# Reading the interface between a minibinder and macrophage migration inhibitory factor

The starting design is a 64-residue minibinder that lays one strand along a sheet edge of its target, macrophage migration inhibitory factor from a flowering plant, and rests a helix on the sheet's face.

Target: MPCLTLSTNVNLEGVDTSAVLAEATRVVADVIDKPQNVCLYVMVVLKGSVPICFGGTQQPAAYGELVSIGGLDPVTNKKISAGIATILSKNLSIPKSRFFLLFFDTKANPAQELAHCLHALHQE

Starting design: GVYIPAGPLILWAKRDGRRVEITVDDGEDVVTRILIMKDTSLDAIRRNAFRIAAEFLEEKARRQ

All structures here are predicted, and every change in binding is a computer model's rating of those structures rather than a measurement.

On the binder's first strand, L9, L11, A13 and R15 form backbone hydrogen bonds along target F99 to D105, while binder I10 and W12 face a neighboring target helix and loop. From the binder's helix, L42 and I45 meet target F104, A49 meets target L102, F50 meets target Y63, and R46 forms a salt bridge with target E65.

Each step applies a pair of swaps to the best design so far, so its outcome belongs to the pair.

## The paired strand and the helix beside it

Step 1, R15G+R46W, is far inferior by the score. The binder's arginines had bonded to target D105 and T106 from the strand, and to target E65 from the helix. The variant cannot be placed reliably, so its contacts are unknown. Glycine may loosen the strand, and tryptophan cannot supply a salt bridge.

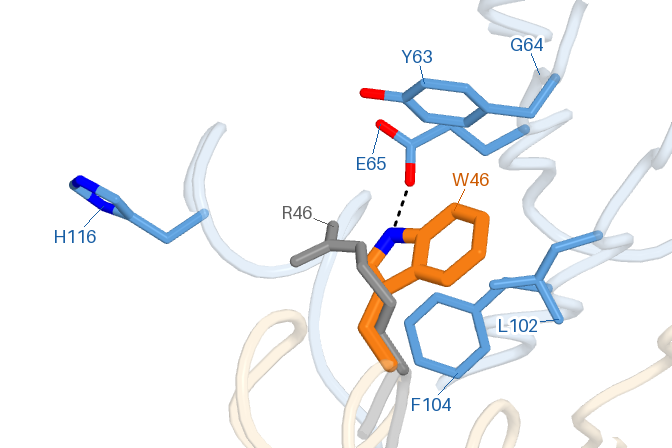
R46W near target E65, L102 and F104, with the old side chain gray, the new one orange and target residues blue. The close-ups each come from a single predicted structure, whose polar contacts are dashed; the text goes by what most predictions agree on, which may be fewer bonds.

In step 2, A13W+R15H also scores as far inferior. Binder A13 had paired with target F103 and D105, tucking its methyl group against target F104, while binder R15 continued the pairing. No dependable pose emerges, but tryptophan plausibly crowds a space that fits alanine.

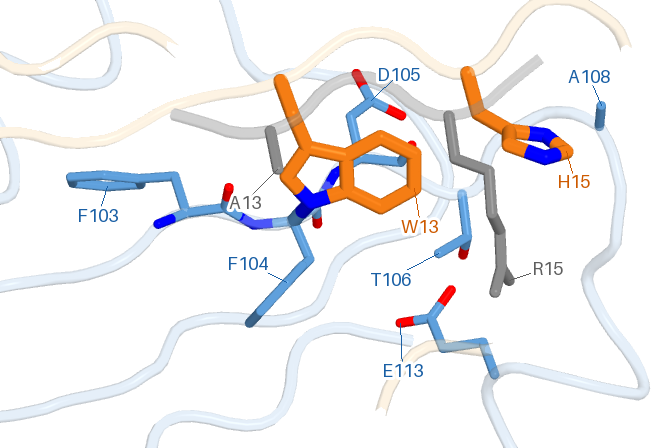
A13W+R15H beside target F103, F104, D105 and T106.

Step 3 brings L11Y+R46Y, inferior by a wide margin. Both original side chains lay against target L102, one from the strand and one from the helix. The new placement is uncertain, though two rings may be too bulky there, and the charge facing target E65 is gone.

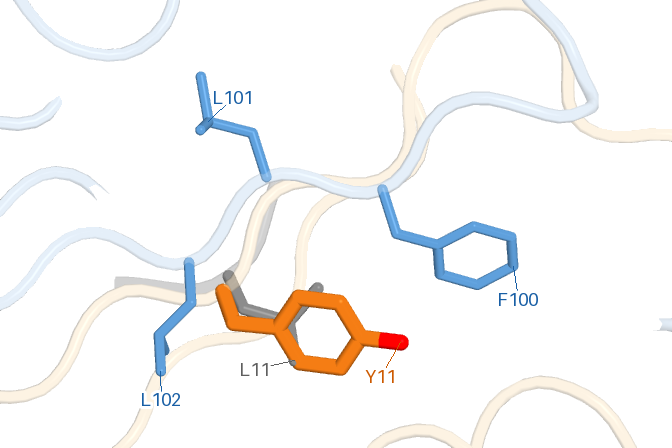
L11Y beside target F100, L101 and L102.

With R46W+A49I, step 4 is far inferior too. These helix swaps add bulk where both residues touched target L102. Without a trustworthy structure, crowding and loss of the salt bridge remain only possible causes.

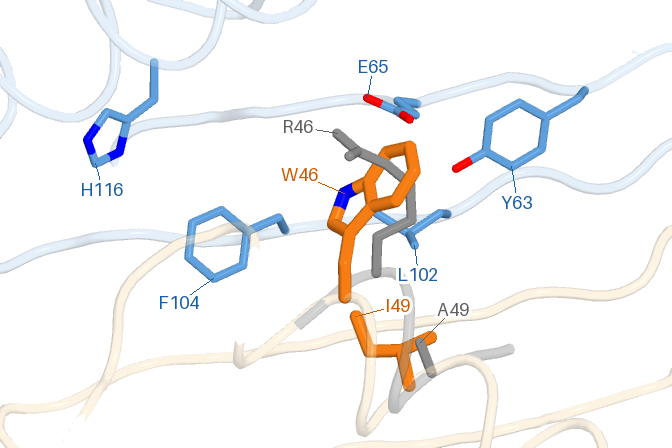
R46W+A49I near target Y63, E65 and L102.

Step 5, K14L+A49G, is about level by the score. Binder K14 only grazed target D105, whereas leucine rests against target D105 and K107, and the strand pairing extends to the latter. In the helix, glycine gives up alanine's contact with target L102. Gains and losses may cancel, and neither swap is kept.

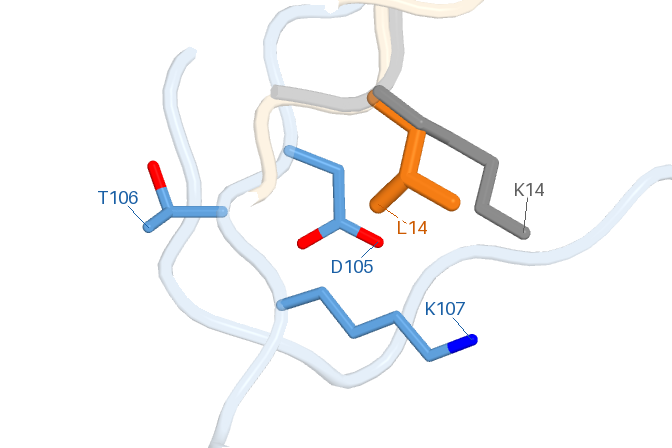
K14L alongside target D105, T106 and K107.

For step 6, L11I+W12K proves far inferior. Binder L11 had paired with target L101 and F103, and binder W12 had covered target D73, P74, F103 and D105. The new contacts cannot be read with confidence. Lysine might seem suited to the aspartates, but it lacks a broad ring for packing, and isoleucine branches closer to the paired backbone.

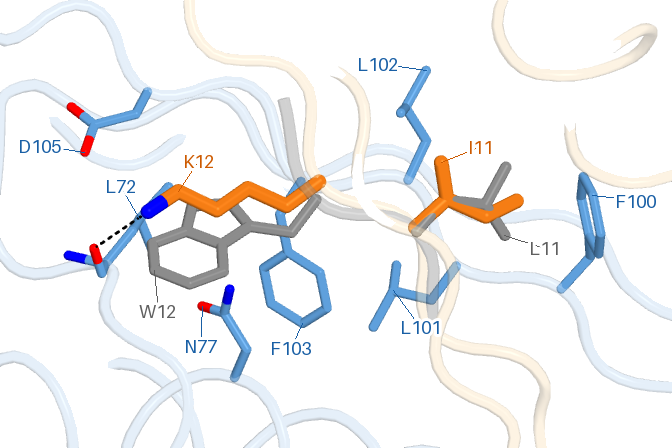
L11I+W12K near target L72, L102, F103 and D105.

Step 7, P8A+W12E, is inferior by the score. Binder P8, in the loop before the strand, had nestled against target A85, K96 and F99. The pose is again unresolved. Alanine may relax that loop, while glutamate would bring negative charge near target D73 and D105.

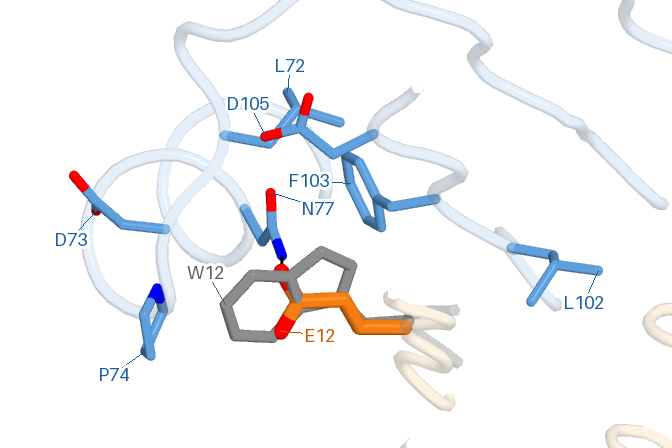
W12E near target D73, P74, F103 and D105.

I45H+R46A gives an inferior result in step 8. Binder I45 had offered target F104 a nonpolar surface, which histidine makes more polar, and alanine cannot bridge to target E65. Either could matter, but no reliable complex is available to inspect.

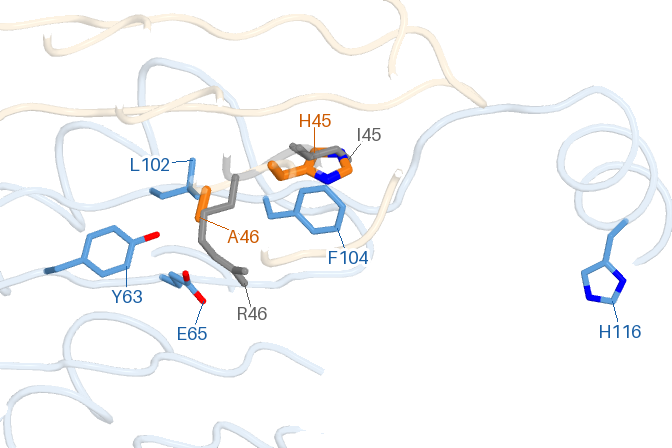
I45H+R46A facing target E65, L102 and F104.

## The target's flanking loops and helix

Step 9, G7N+D25T, leaves the score essentially unchanged. Asparagine, like glycine, only brushes target K96 from the binder's loop. On the second strand, threonine loses the salt bridge to target K78, suggesting that this link is dispensable. The starting design stays in place.

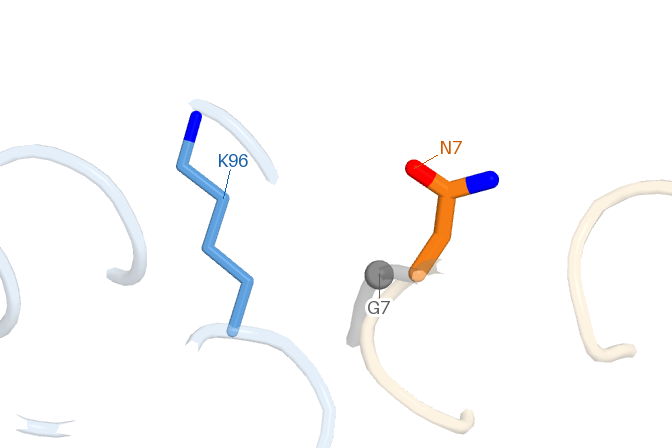
G7N next to target K96.

In step 10, G7E+W12Y is superior by the score. Tyrosine keeps aromatic packing against target D73 and F103 and adds a hydrogen bond to the backbone of target L72. Glutamate makes only glancing contact with target K96 and S97 in this model, so the tyrosine offers the likelier, though unproven, explanation. Both swaps carry forward.

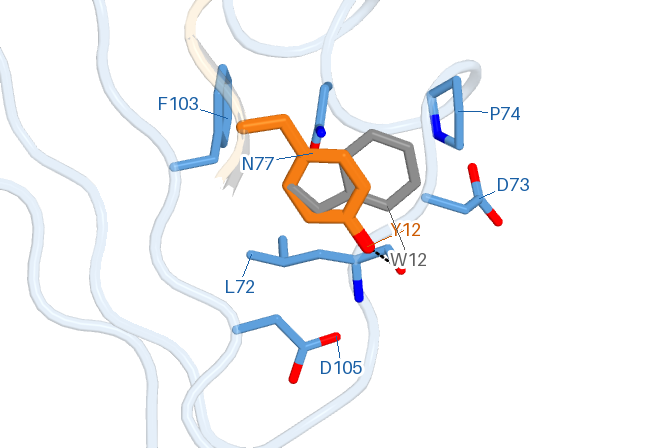
W12Y near target L72, D73 and F103, with the old binder overlaid on the new pose.

## The helix across the sheet face

Step 11, R19S+F50W, is inferior to the best design so far. Binder position 19, on the second strand, makes no lasting target contact either way. Tryptophan stays against target Y63, hydrogen bonds to it and also reaches target F100. These added contacts do not explain the decline.

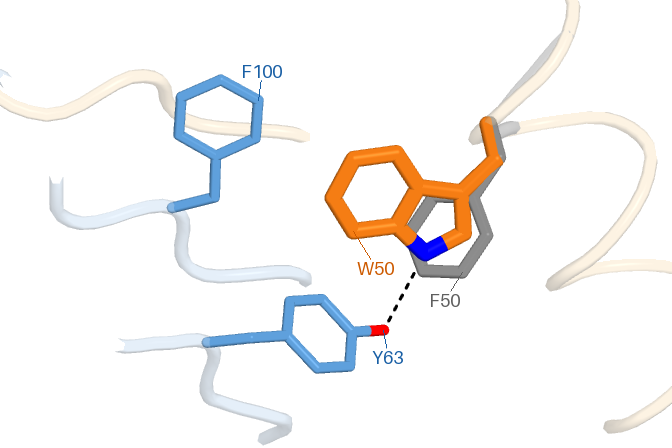
F50W near target Y63 and F100, with the old binder overlaid on the new pose.

R19D+L42V, in step 12, also comes out inferior. Binder position 19 remains off the interface, and valine touches target F104 as leucine did. However, binder A49 loses contact with target L102, so the shorter side chain may alter how the helix sits.

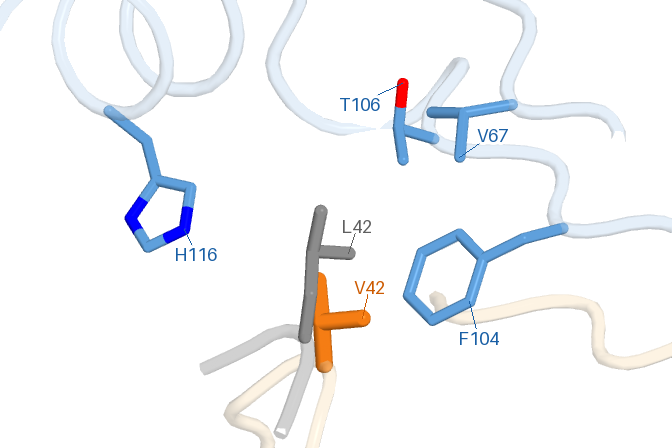
L42V among target V67, F104, T106 and H116.

Step 13 introduces N48Q+F50H, which scores as superior. Neither amide at binder position 48 holds a target contact. Histidine preserves the ring packing against target Y63 and adds a hydrogen bond. Elsewhere, binder L42 gains target V67, binder R46 gains target L102, and binder R15 bonds to target Q112. Since tryptophan also bonded to target Y63, histidine's compactness may be what helps the helix settle. Both swaps are kept.

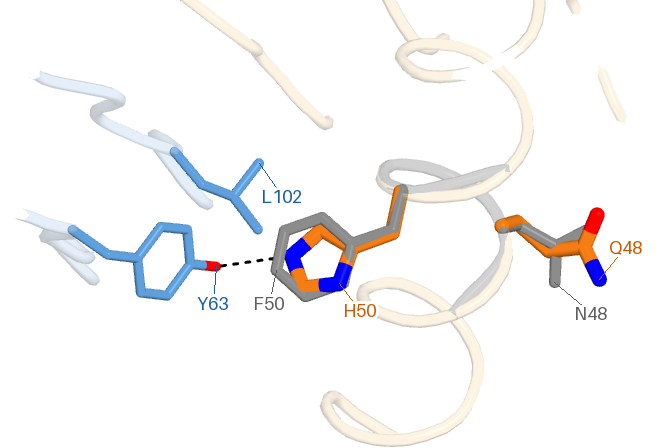
N48Q+F50H with target Y63 and L102, the old binder overlaid on the new pose.

## Side chains on both faces of the sheet

With I10D+Y12F, step 14 is inferior by the score. Binder I10 had nestled among target N77, K78, S81 and F103. Aspartate makes a salt bridge to target K78 and a hydrogen bond to target S81, but these may not repay the cost of partly burying a charge. Phenylalanine retains tyrosine's packing while losing its bond to target L72.

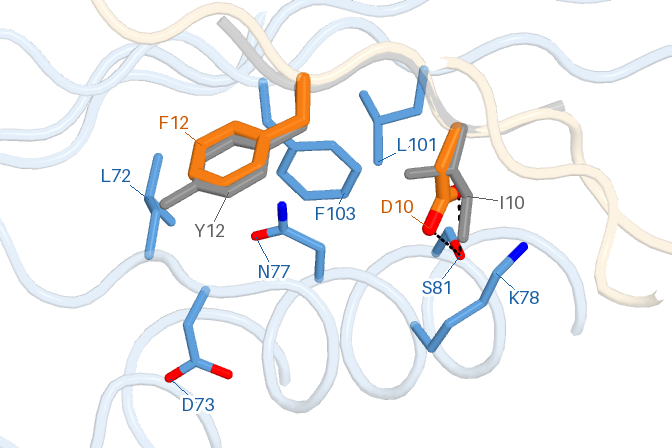
I10D+Y12F near target L72, K78, S81 and F103.

Step 15, R15N+H50Y, is likewise inferior. Asparagine trades arginine's bond to target Q112 for backbone pairing with target D105. Tyrosine bonds to target Y63 and E65, but binder R46 loses its contacts with target L102 and H116. The larger ring may disturb its neighbor on the helix.

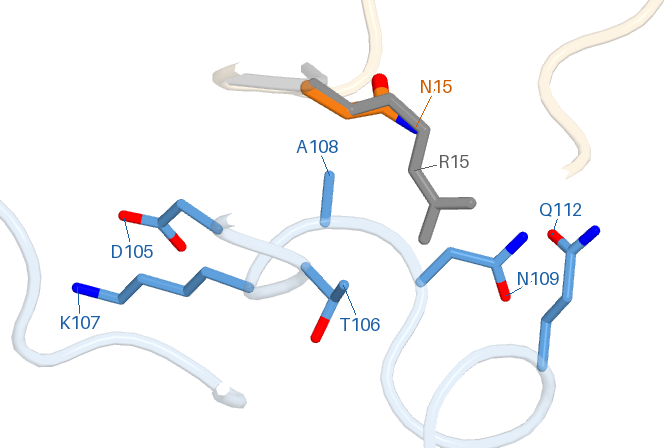
R15N near target D105, T106 and Q112.

In step 16, P8A+H50A is far inferior by the score. Binder A8 still touches target F99 and gains a backbone bond to target K96. Binder A50 no longer reaches target Y63, and the helix also loses contacts with target V67 and L102. Removing the ring probably unseats the helix, although the loop may contribute, as binder I4 leaves target F54.

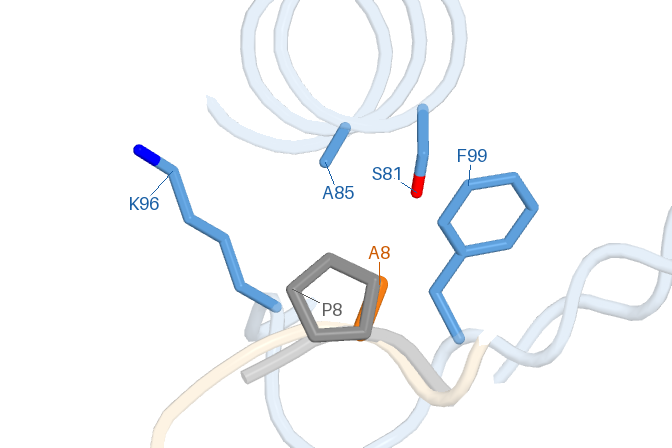
P8A near target A85, K96 and F99.

Step 17, I10Y+Y12M, is inferior by a large margin. The new tyrosine hydrogen bonds to target N77, while methionine touches target L72 without bonding to it. Binder L9 also loses its backbone pairing with target F99 and L101, suggesting that bulk at binder position 10 pries up that end of the strand.

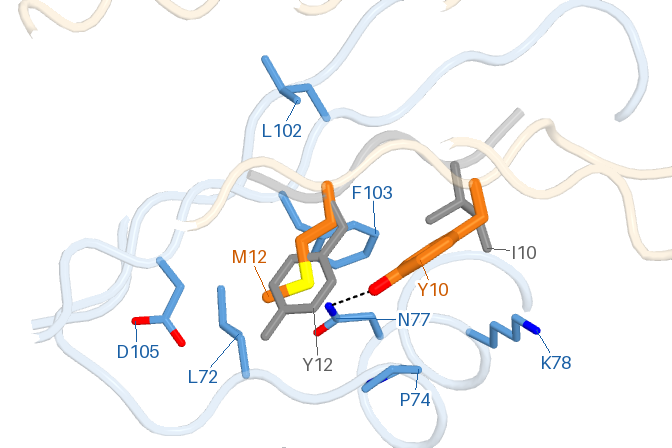
I10Y+Y12M near target L72, P74, N77 and F103.

## The interface as a whole

The best design overall carries G7E+W12Y+N48Q+F50H. It is far superior to the start by the score, and its interface is predicted with confidence. In this model, binder E7 also forms a salt bridge with target K96.

Final design: GVYIPAEPLILYAKRDGRRVEITVDDGEDVVTRILIMKDTSLDAIRRQAHRIAAEFLEEKARRQ

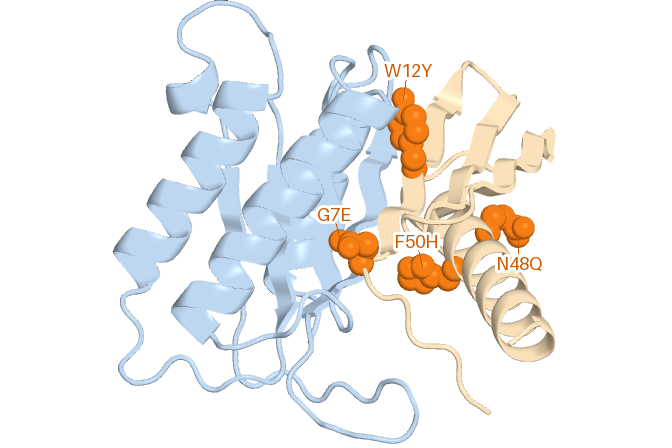
The final complex, with the target pale blue, the binder pale orange and side chains that differ from the start as orange spheres.

The predictions favor a binder strand that pairs with target F99 to D105 through L9, L11 and a small A13. Between these, they favor a moderately sized nonpolar residue at binder position 10 and tyrosine at 12, whose ring covers target F103 while its hydroxyl reaches the backbone of target L72. The preceding binder loop keeps P8 and accommodates glutamate at 7.

On the binder's helix, the preferred pattern is nonpolar L42 and I45 over target F104, a small residue at 49, arginine at 46 opposite target E65, and histidine's compact polar ring at 50 against target Y63. Although the paired swaps leave individual effects uncertain, the predictions argue against large rings at binder positions 10, 11, 13 and 46, charges at 10 and 12, and either enlarging or removing the ring at 50.